# Antibody Fv edits against a WYL domain-containing protein

The target is a WYL domain-containing protein from Planctomycetota.

Target sequence: MTTLTLDPVNSTTPAMVTSPRRRKAPTPQQMLRIAMLDSDQWAVELDYADSKGKRTRRTVSPIRFSTPDRFLGLCLCREQPRQFYLDRCSNIRIVRSDDIIMPVAMVQLDD

Starting antibody Fv, each chain numbered sequentially from its own first residue: VH: EVQLVESGGGVVQPGGSLRLSCVASGFTFSSFEMNWVRQAPGKGLEWVAFVSVDGSFTYYAESVRGRFTISRDDSKNTVFLQMDSLRPEDTAIYYCAKDGPYYSDEIPELPLEHWGQGTLVTVSS VL: QSALTQPASVSGSPGQSITISCTGTTSIVAKHIPVSWYQQHPGKAPKAIIFDNSKRPSGISNRFSGSKFGNTASLTISGLQAEDEADYYCAAWISATKFLFGGGTKVTVL

Modelled complex:
């Protein structure tokens, strides 16, 4: 049995240092997993490039990973489930579900 | 034609184990998410387990978490359910079910698109 | 957490229309999760009849229609026929560990 492992908690990257500074912010995969495991409390906001390259800002309730690079999520802007390719996502941040006011606008972004 | 054929059901005592198999045909097995769903006698449907297309993600209902393990072998077009520490409340018909495709952001998820005919598991002393 | 609530039974005469409700009681996110519907004849496996609230898989009669407003999804069967007598379940993914079926509705054709 194989399960997806999100980025290792104890990264082995060469940039790891002994200074008192903390590790970098959560990875995109870690943020999606947090929101997937507790969708009553968390969702994500992200910028997404569709298959035609159009970029929009969306609020998404992630449901599950399909592959390490792709996840199923409820797009609250469209109120429909969609597949999201992780390499087309940027600026991912966790938001509280209680702070989401429906309807959520899908904001067109400039390149 | 999509076909899903479950096997491995039977009678087992509480605390026992069983391994269910579901052999798939009529579609590219490695491209689709797979599920187990059960139905206790006279009762409704209960989703049990999910495995992602590459097998890297698995999810379970709380009622079976820690006791059941879903897996897949794409070379055999087969999804498995290993059931350990079985309880009388696990008595049910167990169905294998295929989710629909998600190849673009224009095609929404179609959960449990196709179902097998099920295999009966009875847990009793 | 709350289940998806369906009436236990609904009946109708041949040719009439009936509607089955499916109501969730969970968070604002669950209110926007799309619903699918499954038909199960006695002794048979379930069959998907509606997905994404209102879409029909290939081969499903247009007598079956679905809708959803807020926390309530509805399945409507028009032109009721004897073969529509079955159990009907709504269902939805609402988190990685929560795929919920409704309790099921037995449809009786009088």
């Amino acid at each position: 049995m194989t399960t997806l492992t999100l980025d290792p908690v104890n990264s082995t990257t060469p940039a790891m240092v002994t200074s008192p500074r903390r590790r970098k912010a959560p990875t995109p995969q870690q943020m999606l997993r947090i929101a997937m495991l507790d969708s009553d409390q968390w969702a994500v906001e992200l910028d997404y490039a569709d298959s035609k390259g159009k970029r929009t800002r969306r609020t998404v309730s992630p449901i599950r990973f399909s592959t390490p690079d792709r996840f199923l999520g409820l797009c609250l802007c469209r109120e429909q489930p969609r597949q999201f390719y992780l390499d087309r996502c940027s600026n991912i941040r966790i938001v509280r579900s209680d702070d989401i006011i429906m309807p959520v606008a899908m904001v067109q972004l400039d390149d | 034609e999509v076909q899903l054929v479950e096997s491995g059901g039977g009678v087992v005592q509480p605390g026992g184990s069983l391994r269910l198999s579901c052999v798939a045909s009529g579609f590219t097995f490695s491209s689709f998410e797979m599920n187990w769903v059960r139905q206790a006698p006279g009762k409704g449907l209960e989703w049990v387990a999910f495995v992602s297309v590459d097998g890297s993600f698995t999810y379970y209902a709380e009622s079976v978490r820690g006791r059941f393990t879903i897996s897949r072998d794409d070379s055999k077009n087969t999804v498995f359910l290993q059931m350990d520490s079985l309880r009388p409340e696990d008595t049910a018909i167990y169905y294998c079910a295929k989710d629909g495709p998600y190849y673009s952001d224009e095609i929404p998820e179609l959960p449990l698109e196709h179902w097998g005919q099920g295999t009966l598991v009875t847990v009793s002393s | 957490q709350s289940a998806l609530t369906q009436p236990a039974s609904v009946s109708g005469s041949p040719g009439q229309s009936i509607t089955i409700s499916c109501t969730g009681t969970t968070s604002i996110v669950a209110k926007h999760i799309p619903v699918s519907w499954y038909q199960q004849h006695p002794g048979k496996a379930p069959k998907a009849i509606i997905f994404d609230n209102s879409k029909r898989p290939s081969g499903i009669s247009n007598r079956f229609s679905g809708s959803k407003f807020g926390n309530t999804a509805s399945l409507t069967i028009s032109g009721l026929q004897a073969e529509d007598e079955a159990d009907y379940y709504c269902a939805a993914w609402i988190s990685a560990t929560k795929f919920l079926f409704g309790g099921g509705t037995k449809v009786t054709v009088l």

Both the structures and the direction of every binding change here are computed predictions; no measurement has confirmed them.

## Trial 1: heavy-chain Phe57Tyr + Asp105Gly + Glu109Arg + light-chain Pro34Ile

It seems that this set of four edits, when placed in the reference (the best design so far, here the starting one), is strongly unfavorable to predicted binding. In the reference, heavy-chain Phe57 in CDR-H2 lies against target Leu4, Phe65, Thr67 and Pro68. In CDR-H3, the backbone of Asp105 hydrogen-bonds to target Arg82, while Glu109 forms a salt bridge with target Arg64 and rests on Leu72. Light-chain Pro34, in CDR-L1, sits against target Pro81. The variant has no reliable modelled placement, so its new contacts are unknown. Glu109Arg probably hurts, since it sets a positive charge where a negative one paired with arginine, but the four effects cannot be separated. The reference stays unchanged.

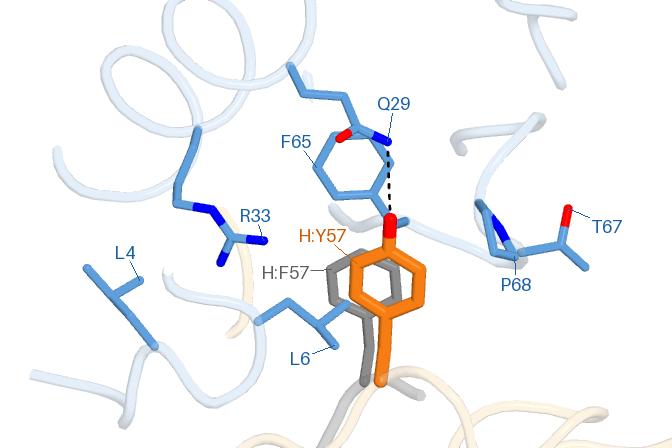
Heavy-chain Phe57Tyr near target Leu4, Phe65, Thr67 and Pro68, with the old side chain gray, the new one orange and the target's residues blue. Only one of the repeated predictions is pictured each time, with dashes for its possible hydrogen bonds; the discussion ignores those that don't recur across predictions.

## Trial 2: heavy-chain Tyr103Leu

Evaluated heavy-chain Tyr103Leu. This binder is predicted to bind more weakly than the reference. Tyr103 is in CDR-H3 and only grazes target Tyr85. Leucine gives up the aromatic ring and the hydroxyl, but so light a contact does not explain the loss, and the variant's own pose is too uncertain to help. The edit is dropped.

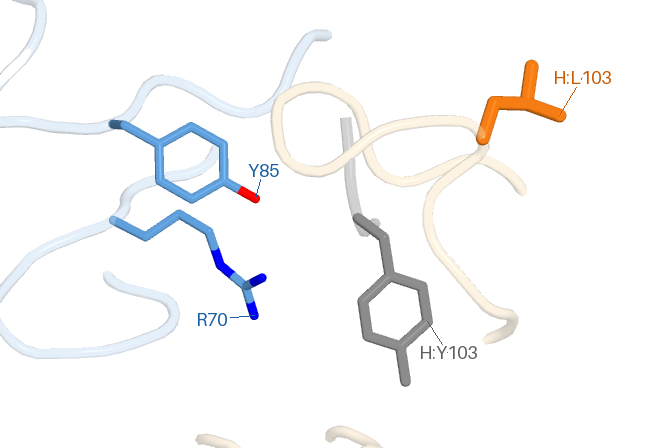
Heavy-chain Tyr103Leu laid onto the earlier design's pose, with target Arg70 and Tyr85.

## Trial 3: heavy-chain Ser104Asp + Pro108Gly + light-chain Pro34Leu + Trp93Tyr

Looked at this four-edit combination today. Predicted call: greatly reduces binding. In CDR-H3 of the reference, Ser104 makes slight contact with target Gln83, and Pro108 rests on target Pro81. Light-chain Pro34 also meets Pro81, while Trp93 in CDR-L3 covers target Ile63 and Arg64. The model does not settle on a pose for the variant. One likely contribution is the smaller aromatic surface of tyrosine at light-chain 93, though the combination hides each edit's share. The reference stands.

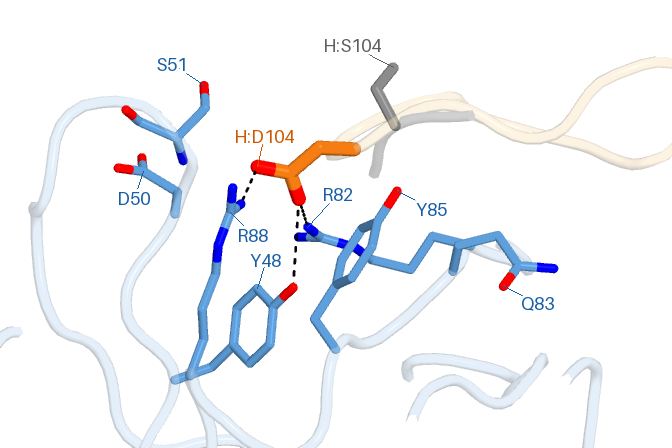
Heavy-chain Ser104Asp with target Ser51, Arg82, Gln83 and Tyr85 among the residues drawn.

## Trial 4: heavy-chain Tyr102Gln + light-chain Ser27Leu

It seems that this pair, when placed in the reference, is unfavorable to predicted binding. Heavy-chain Tyr102, in CDR-H3, lies against target Gln83. Light-chain Ser27, in CDR-L1, hydrogen-bonds to target Asp40. Leucine's side chain cannot form that hydrogen bond, which may account for part of the loss; glutamine also removes an aromatic ring. With no dependable pose for the variant, the two contributions stay tangled. Neither edit is kept.

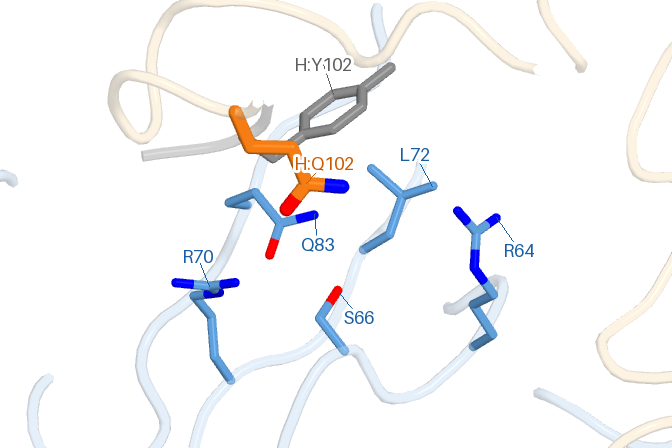
Heavy-chain Tyr102Gln with target Ser66, Arg70 and Gln83 among the residues drawn.

## Trial 5: light-chain Ile33Lys

Evaluated light-chain Ile33Lys. This binder is predicted to bind more weakly than the reference. Ile33, in CDR-L1, sits against target Leu74, a nonpolar partner. Lysine brings a positive charge that probably suits this greasy contact poorly. Where the lysine ends up is unclear, as the modelled pose is not trustworthy. Isoleucine remains in the reference.

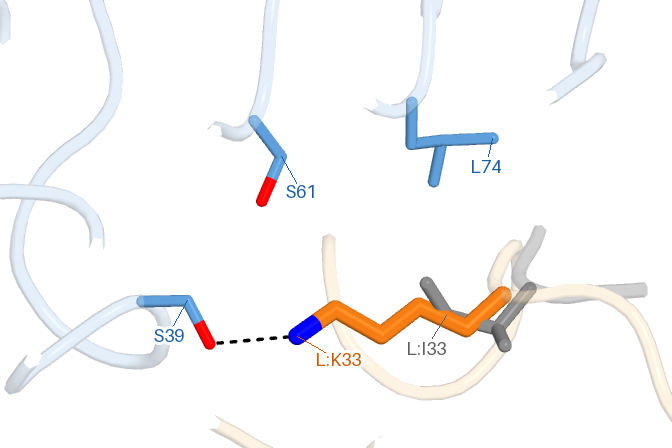
Light-chain Ile33Lys with target Ser39, Ser61 and Leu74.

## Trial 6: light-chain Ile28Val + Ala96Gly

Looked at light-chain Ile28Val + Ala96Gly today. Predicted call: enhances binding. Ile28, in CDR-L1, rests on target Met102; the smaller valine makes only light contact with target Ser97, Ile100 and Met102. In CDR-L3, Ala96 shares backbone hydrogen bonds with target Met36 and Ile63 and also lies against Met36. Gly96 keeps just the backbone bond to Met36. Nearby, the side chain of light-chain Ser95 gains a hydrogen bond to the backbone of target Ser39, while the backbone bond from light-chain Ile94 to Ser39 disappears. These mixed changes do not explain the gain, and the pair does not show which edit matters. Both are carried forward in the new reference.

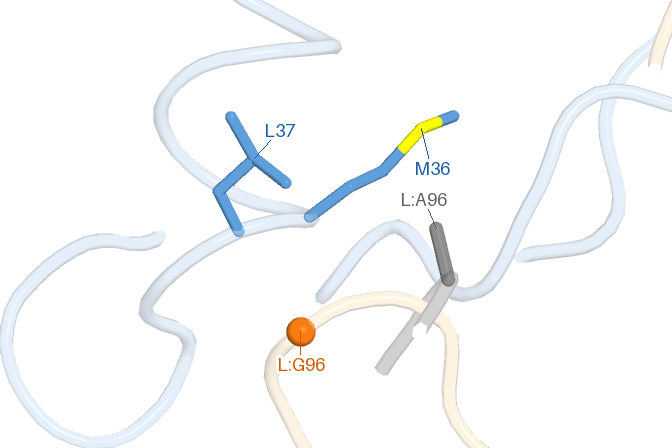
Light-chain Ala96Gly, with the old binder laid onto the new pose, beside target Met36 and Leu37.

## Trial 7: heavy-chain Phe57Met + Tyr102Ser + Asp105Asn + Glu106Asp

It seems that these four edits, when placed in the reference, are unfavorable to predicted binding. Met57 still covers target Phe65, Thr67 and Pro68, as Phe57 does. Tyr102 lies against target Ser66 and Gln83; Ser102 keeps Gln83 and adds backbone hydrogen bonds to Arg70 and Gln83. Asn105 retains the backbone bond to target Arg82 and gains hydrogen bonds to Arg58 and the backbone of Gln83. Residue 106 makes only faint contact with Arg82 before the edit, and with Arg78 and Arg82 after it. The contact count therefore does not explain the loss. One possible factor is that asparagine lacks aspartate's negative charge in an arginine-rich area. The reference is unchanged.

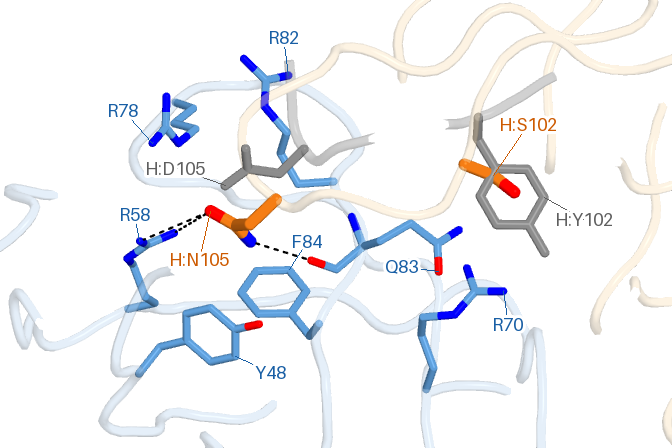
Heavy-chain Asp105Asn and Tyr102Ser with target Arg58, Arg70, Arg82 and Gln83 among the residues drawn.

## Trial 8: heavy-chain Phe50Ile + Pro108Gly

Evaluated heavy-chain Phe50Ile + Pro108Gly. This binder is predicted to bind more strongly than the reference. Phe50, in CDR-H2, lies against target Arg64, whereas Ile50 only skims it. Pro108 has no steady target contact in this reference, and Gly108 lightly meets Pro81. Elsewhere, the side chains of heavy-chain Ser52 and Asp105 gain hydrogen bonds to the backbones of target Ser66 and Ser51. These added polar contacts may outweigh the lost aromatic surface, but the edits are not tested apart. Both enter the new reference.

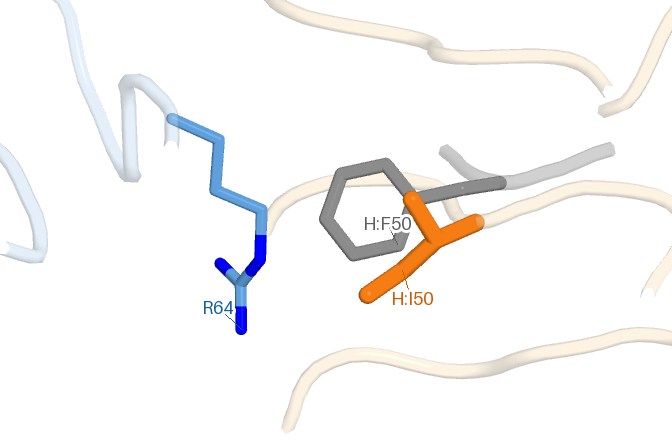
Heavy-chain Phe50Ile beside target Arg64.

## Trial 9: heavy-chain Tyr59Trp + Tyr102Arg + Glu109Trp + light-chain Ile33Asp

Looked at this four-edit set today. Predicted call: greatly reduces binding. Tyr59, in CDR-H2, rests on target Arg64 and hydrogen-bonds to the backbone of Phe65; Trp59 covers both residues but loses the hydrogen bond. Tyr102 leaves Gln83, and Arg102 just reaches Ser66. Trp109 spreads over target Ile63, Arg64, Leu72 and Pro81 but cannot keep the salt bridge Glu109 makes with Arg64. Light-chain Asp33 loses the contact with Ile63 and scarcely meets Leu74. Lost charge pairing at 109 and a charge placed against nonpolar residues at light-chain 33 are plausible causes, not separable ones. Nothing is carried forward.

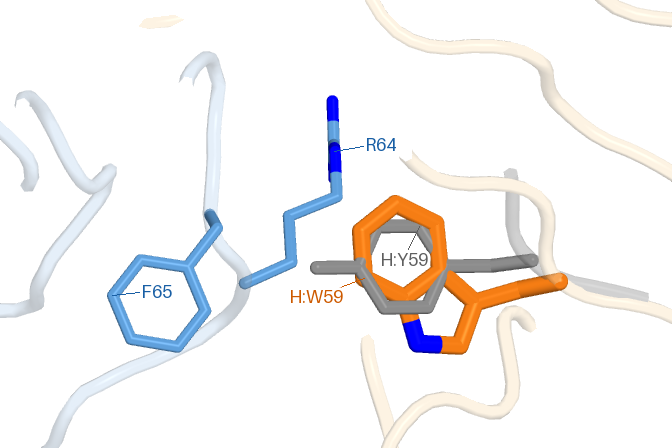
Heavy-chain Tyr59Trp with target Arg64 and Phe65.

## Trial 10: heavy-chain Glu33Gln + Gly108Ile + light-chain His32Ile + Trp93Glu

It seems that this group, when placed in the reference, is strongly unfavorable to predicted binding. Heavy-chain Glu33, in CDR-H1, forms a salt bridge with target Arg64; neutral Gln33 keeps only a hydrogen bond. Ile108 finds no steady partner. Light-chain His32, in CDR-L1, loses its hydrogen bond to target Glu79, though Ile32 touches Leu74, Glu79 and Met102. Glu93 gains a salt bridge with Arg64 in place of tryptophan's aromatic surface. The whole pose shifts, and heavy-chain Asp54 and light-chain Ser27 lose contact with target Thr67 and Asp40. The new salt bridge evidently does not compensate, but no single edit can be blamed. The reference holds.

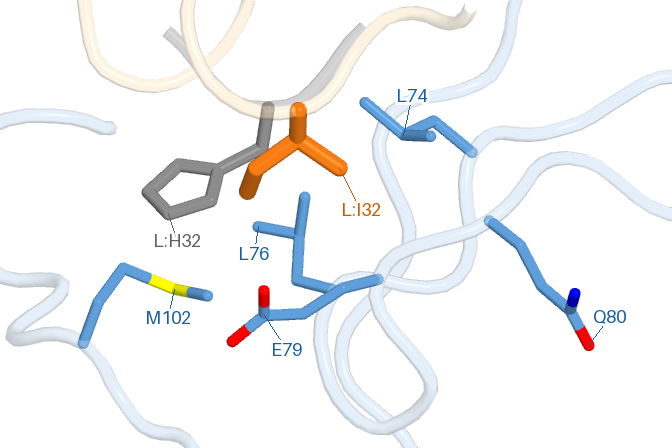
Light-chain His32Ile with target Leu74, Glu79 and Met102 among the residues drawn.

## Trial 11: heavy-chain Asp105Thr + light-chain Val29Ile

Evaluated heavy-chain Asp105Thr + light-chain Val29Ile. This binder is predicted to bind much more weakly than the reference. Asp105 hydrogen-bonds through its side chain to the backbone of target Ser51 and through its own backbone to Arg82; Thr105 has no steady contact. In CDR-L1, residue 29 moves from target Ser39 to Leu76 and Ser97. Light-chain Ile33 also loses Leu74. The loss of aspartate's charge and hydrogen bonds is a likely factor, although the light-chain edit may contribute. Both edits are set aside.

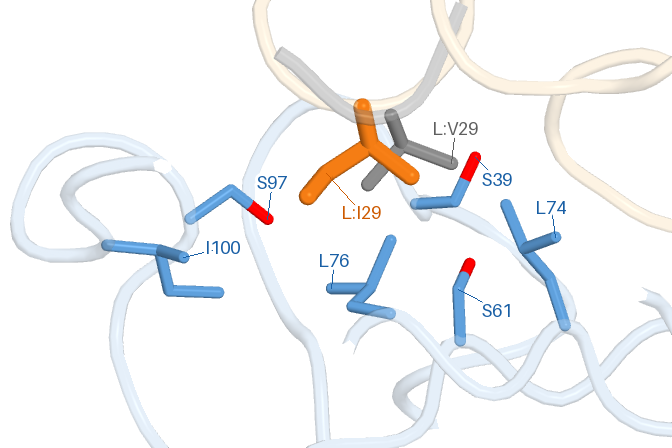
Light-chain Val29Ile with target Ser39, Leu76 and Ser97 among the residues drawn.

## Trial 12: heavy-chain Tyr102Thr + light-chain Gly96Ala

Looked at heavy-chain Tyr102Thr + light-chain Gly96Ala today. Predicted call: reduces binding. Thr102 still lies against target Gln83, but with a smaller, non-aromatic side chain, which may weaken that contact. Ala96 keeps the backbone hydrogen bond with target Met36 and adds side-chain contact there. Elsewhere, heavy-chain Asp105 loses its bond to Ser51, and light-chain Ser27 and Val29 lose Asp40 and Ser39. Which edit drives the result remains open. Tyr102 and Gly96 stay in the reference.

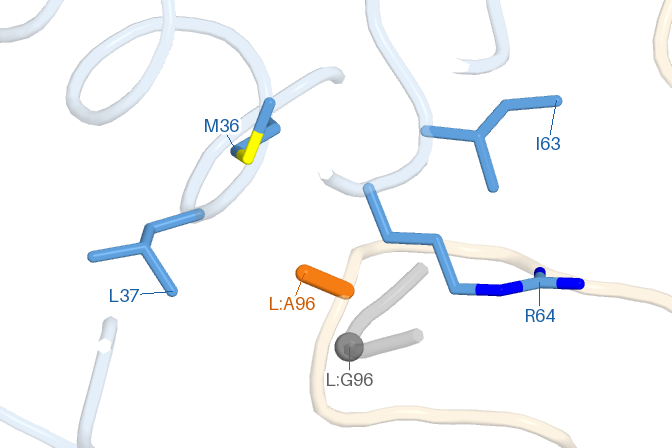
Light-chain Gly96Ala with target Met36, Leu37, Ile63 and Arg64.

## Trial 13: light-chain Ile33Met

It seems that light-chain Ile33Met, when placed in the reference, is favorable to predicted binding. Met33 meets the same target residues as Ile33, namely Ile63 and Leu74, and light-chain Val28 now rests on Met102. Methionine stays nonpolar while reaching further than isoleucine, which probably suits these nonpolar partners. This is a single edit, so the predicted gain belongs to it. Met33 joins the reference.

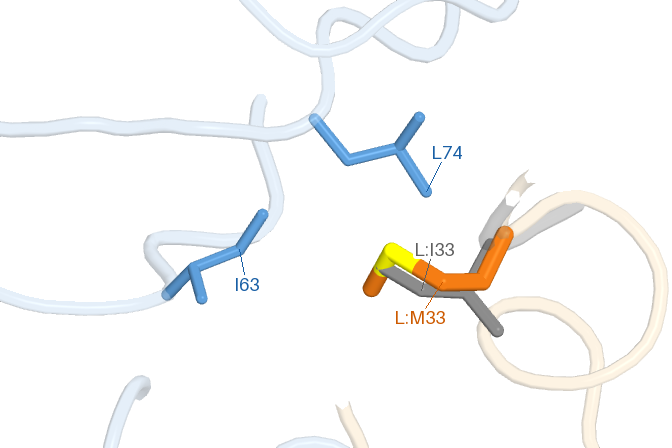
Light-chain Ile33Met with target Ile63 and Leu74.

## Trial 14: light-chain Ser95Leu

Evaluated light-chain Ser95Leu. This binder is predicted to bind much more weakly than the reference. Ser95, in CDR-L3, hydrogen-bonds to both the backbone and the side chain of target Ser39. Leu95 has a nonpolar side chain that can do neither, and it lies against charged Asp40 instead. That mismatch is the likely reason for the loss. Contacts from light-chain Ser27 to Asp40 and Val28 to Met102 vanish too. Serine is retained.

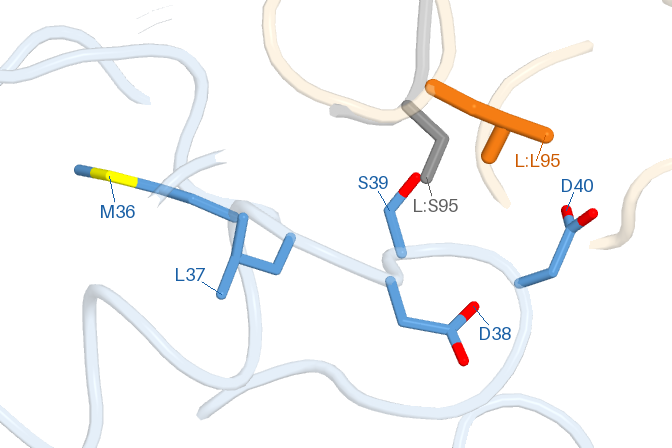
Light-chain Ser95Leu with target Met36, Ser39 and Asp40 among the residues drawn.

## Trial 15: heavy-chain Phe32Tyr + Pro101Thr + Tyr103Leu + Leu110Ile

Looked at this heavy-chain combination today. Predicted call: enhances binding. Residue 32 is in CDR-H1 and the others are in CDR-H3; none has a steady target contact before or after. The changes appear at their neighbors. Tyr102 trades its contact with target Gln83 for a hydrogen bond to Arg82, Asp105 gains a salt bridge with Arg78, and Glu106 gains one with Arg58. Better charge pairing may explain the gain, reached indirectly. Tyr103Leu, predicted unfavorable alone in the starting design, is part of a favorable set here, so its effect may depend on context. All four edits are carried forward.

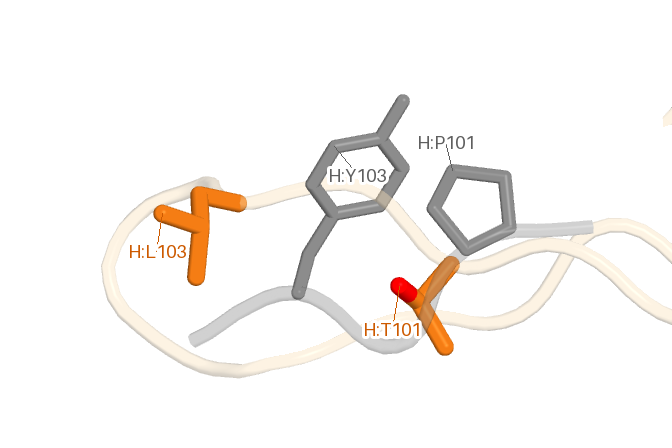
Heavy-chain Tyr103Leu and Pro101Thr, with no target residue close enough to be drawn.

## Final design

The last reference is the overall best, predicted to bind far more strongly than the starting design. It combines heavy-chain Phe32Tyr + Phe50Ile + Pro101Thr + Tyr103Leu + Pro108Gly + Leu110Ile with light-chain Ile28Val + Ile33Met + Ala96Gly.

Final sequence: VH: EVQLVESGGGVVQPGGSLRLSCVASGFTFSSYEMNWVRQAPGKGLEWVAIVSVDGSFTYYAESVRGRFTISRDDSKNTVFLQMDSLRPEDTAIYYCAKDGTYLSDEIGEIPLEHWGQGTLVTVSS VL: QSALTQPASVSGSPGQSITISCTGTTSVVAKHMPVSWYQQHPGKAPKAIIFDNSKRPSGISNRFSGSKFGNTASLTISGLQAEDEADYYCAAWISGTKFLFGGGTKVTVL

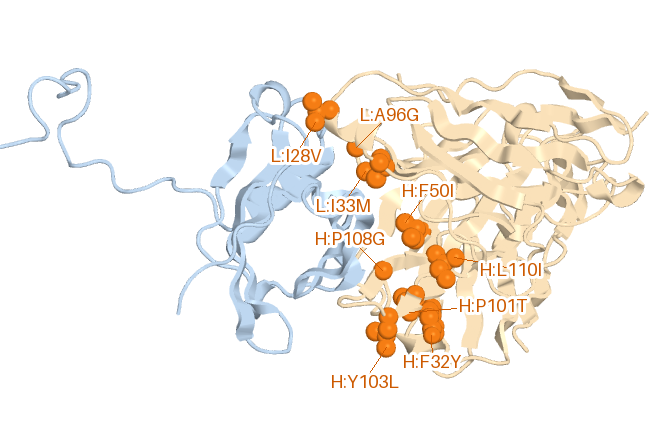
The whole final complex, with the target pale blue, the binder pale orange and the side chains that differ from the start as orange spheres.

## What this target wants from a binder

The predictions favor acidic heavy-chain side chains facing the target's arginines. Glu33, Asp99 and Glu109 pair with Arg64, while Asp105 and Glu106 reach Arg78 and Arg58. Replacements at 33, 105 and 109 all fall in unfavorable combinations, so keeping the acids is sensible, though none is tested alone. Tyr102 deserves the same caution: glutamine, serine, arginine and threonine each accompany a predicted loss, always beside other edits.

On the light chain, the clearest lessons come from single edits. Position 33 favors a nonpolar side chain against Ile63 and Leu74, with methionine ahead of isoleucine and lysine unfavorable. Position 95 favors a small, polar serine that can hydrogen-bond to Ser39; leucine is strongly unfavorable. Trp93 is best left over Ile63 and Arg64, and Pro34 against Pro81, but the evidence for both comes from mixed sets.

Glycine at light-chain 96, and isoleucine at heavy-chain 50 with glycine at 108, belong to favorable pairs whose shares are unresolved. What to avoid is clearer: charge against the nonpolar patch at light-chain 33, lost hydrogen bonding at light-chain 95 and, more tentatively, lost negative charge near the arginines. Residues that never touch the target can still matter, perhaps by shifting the loops that do.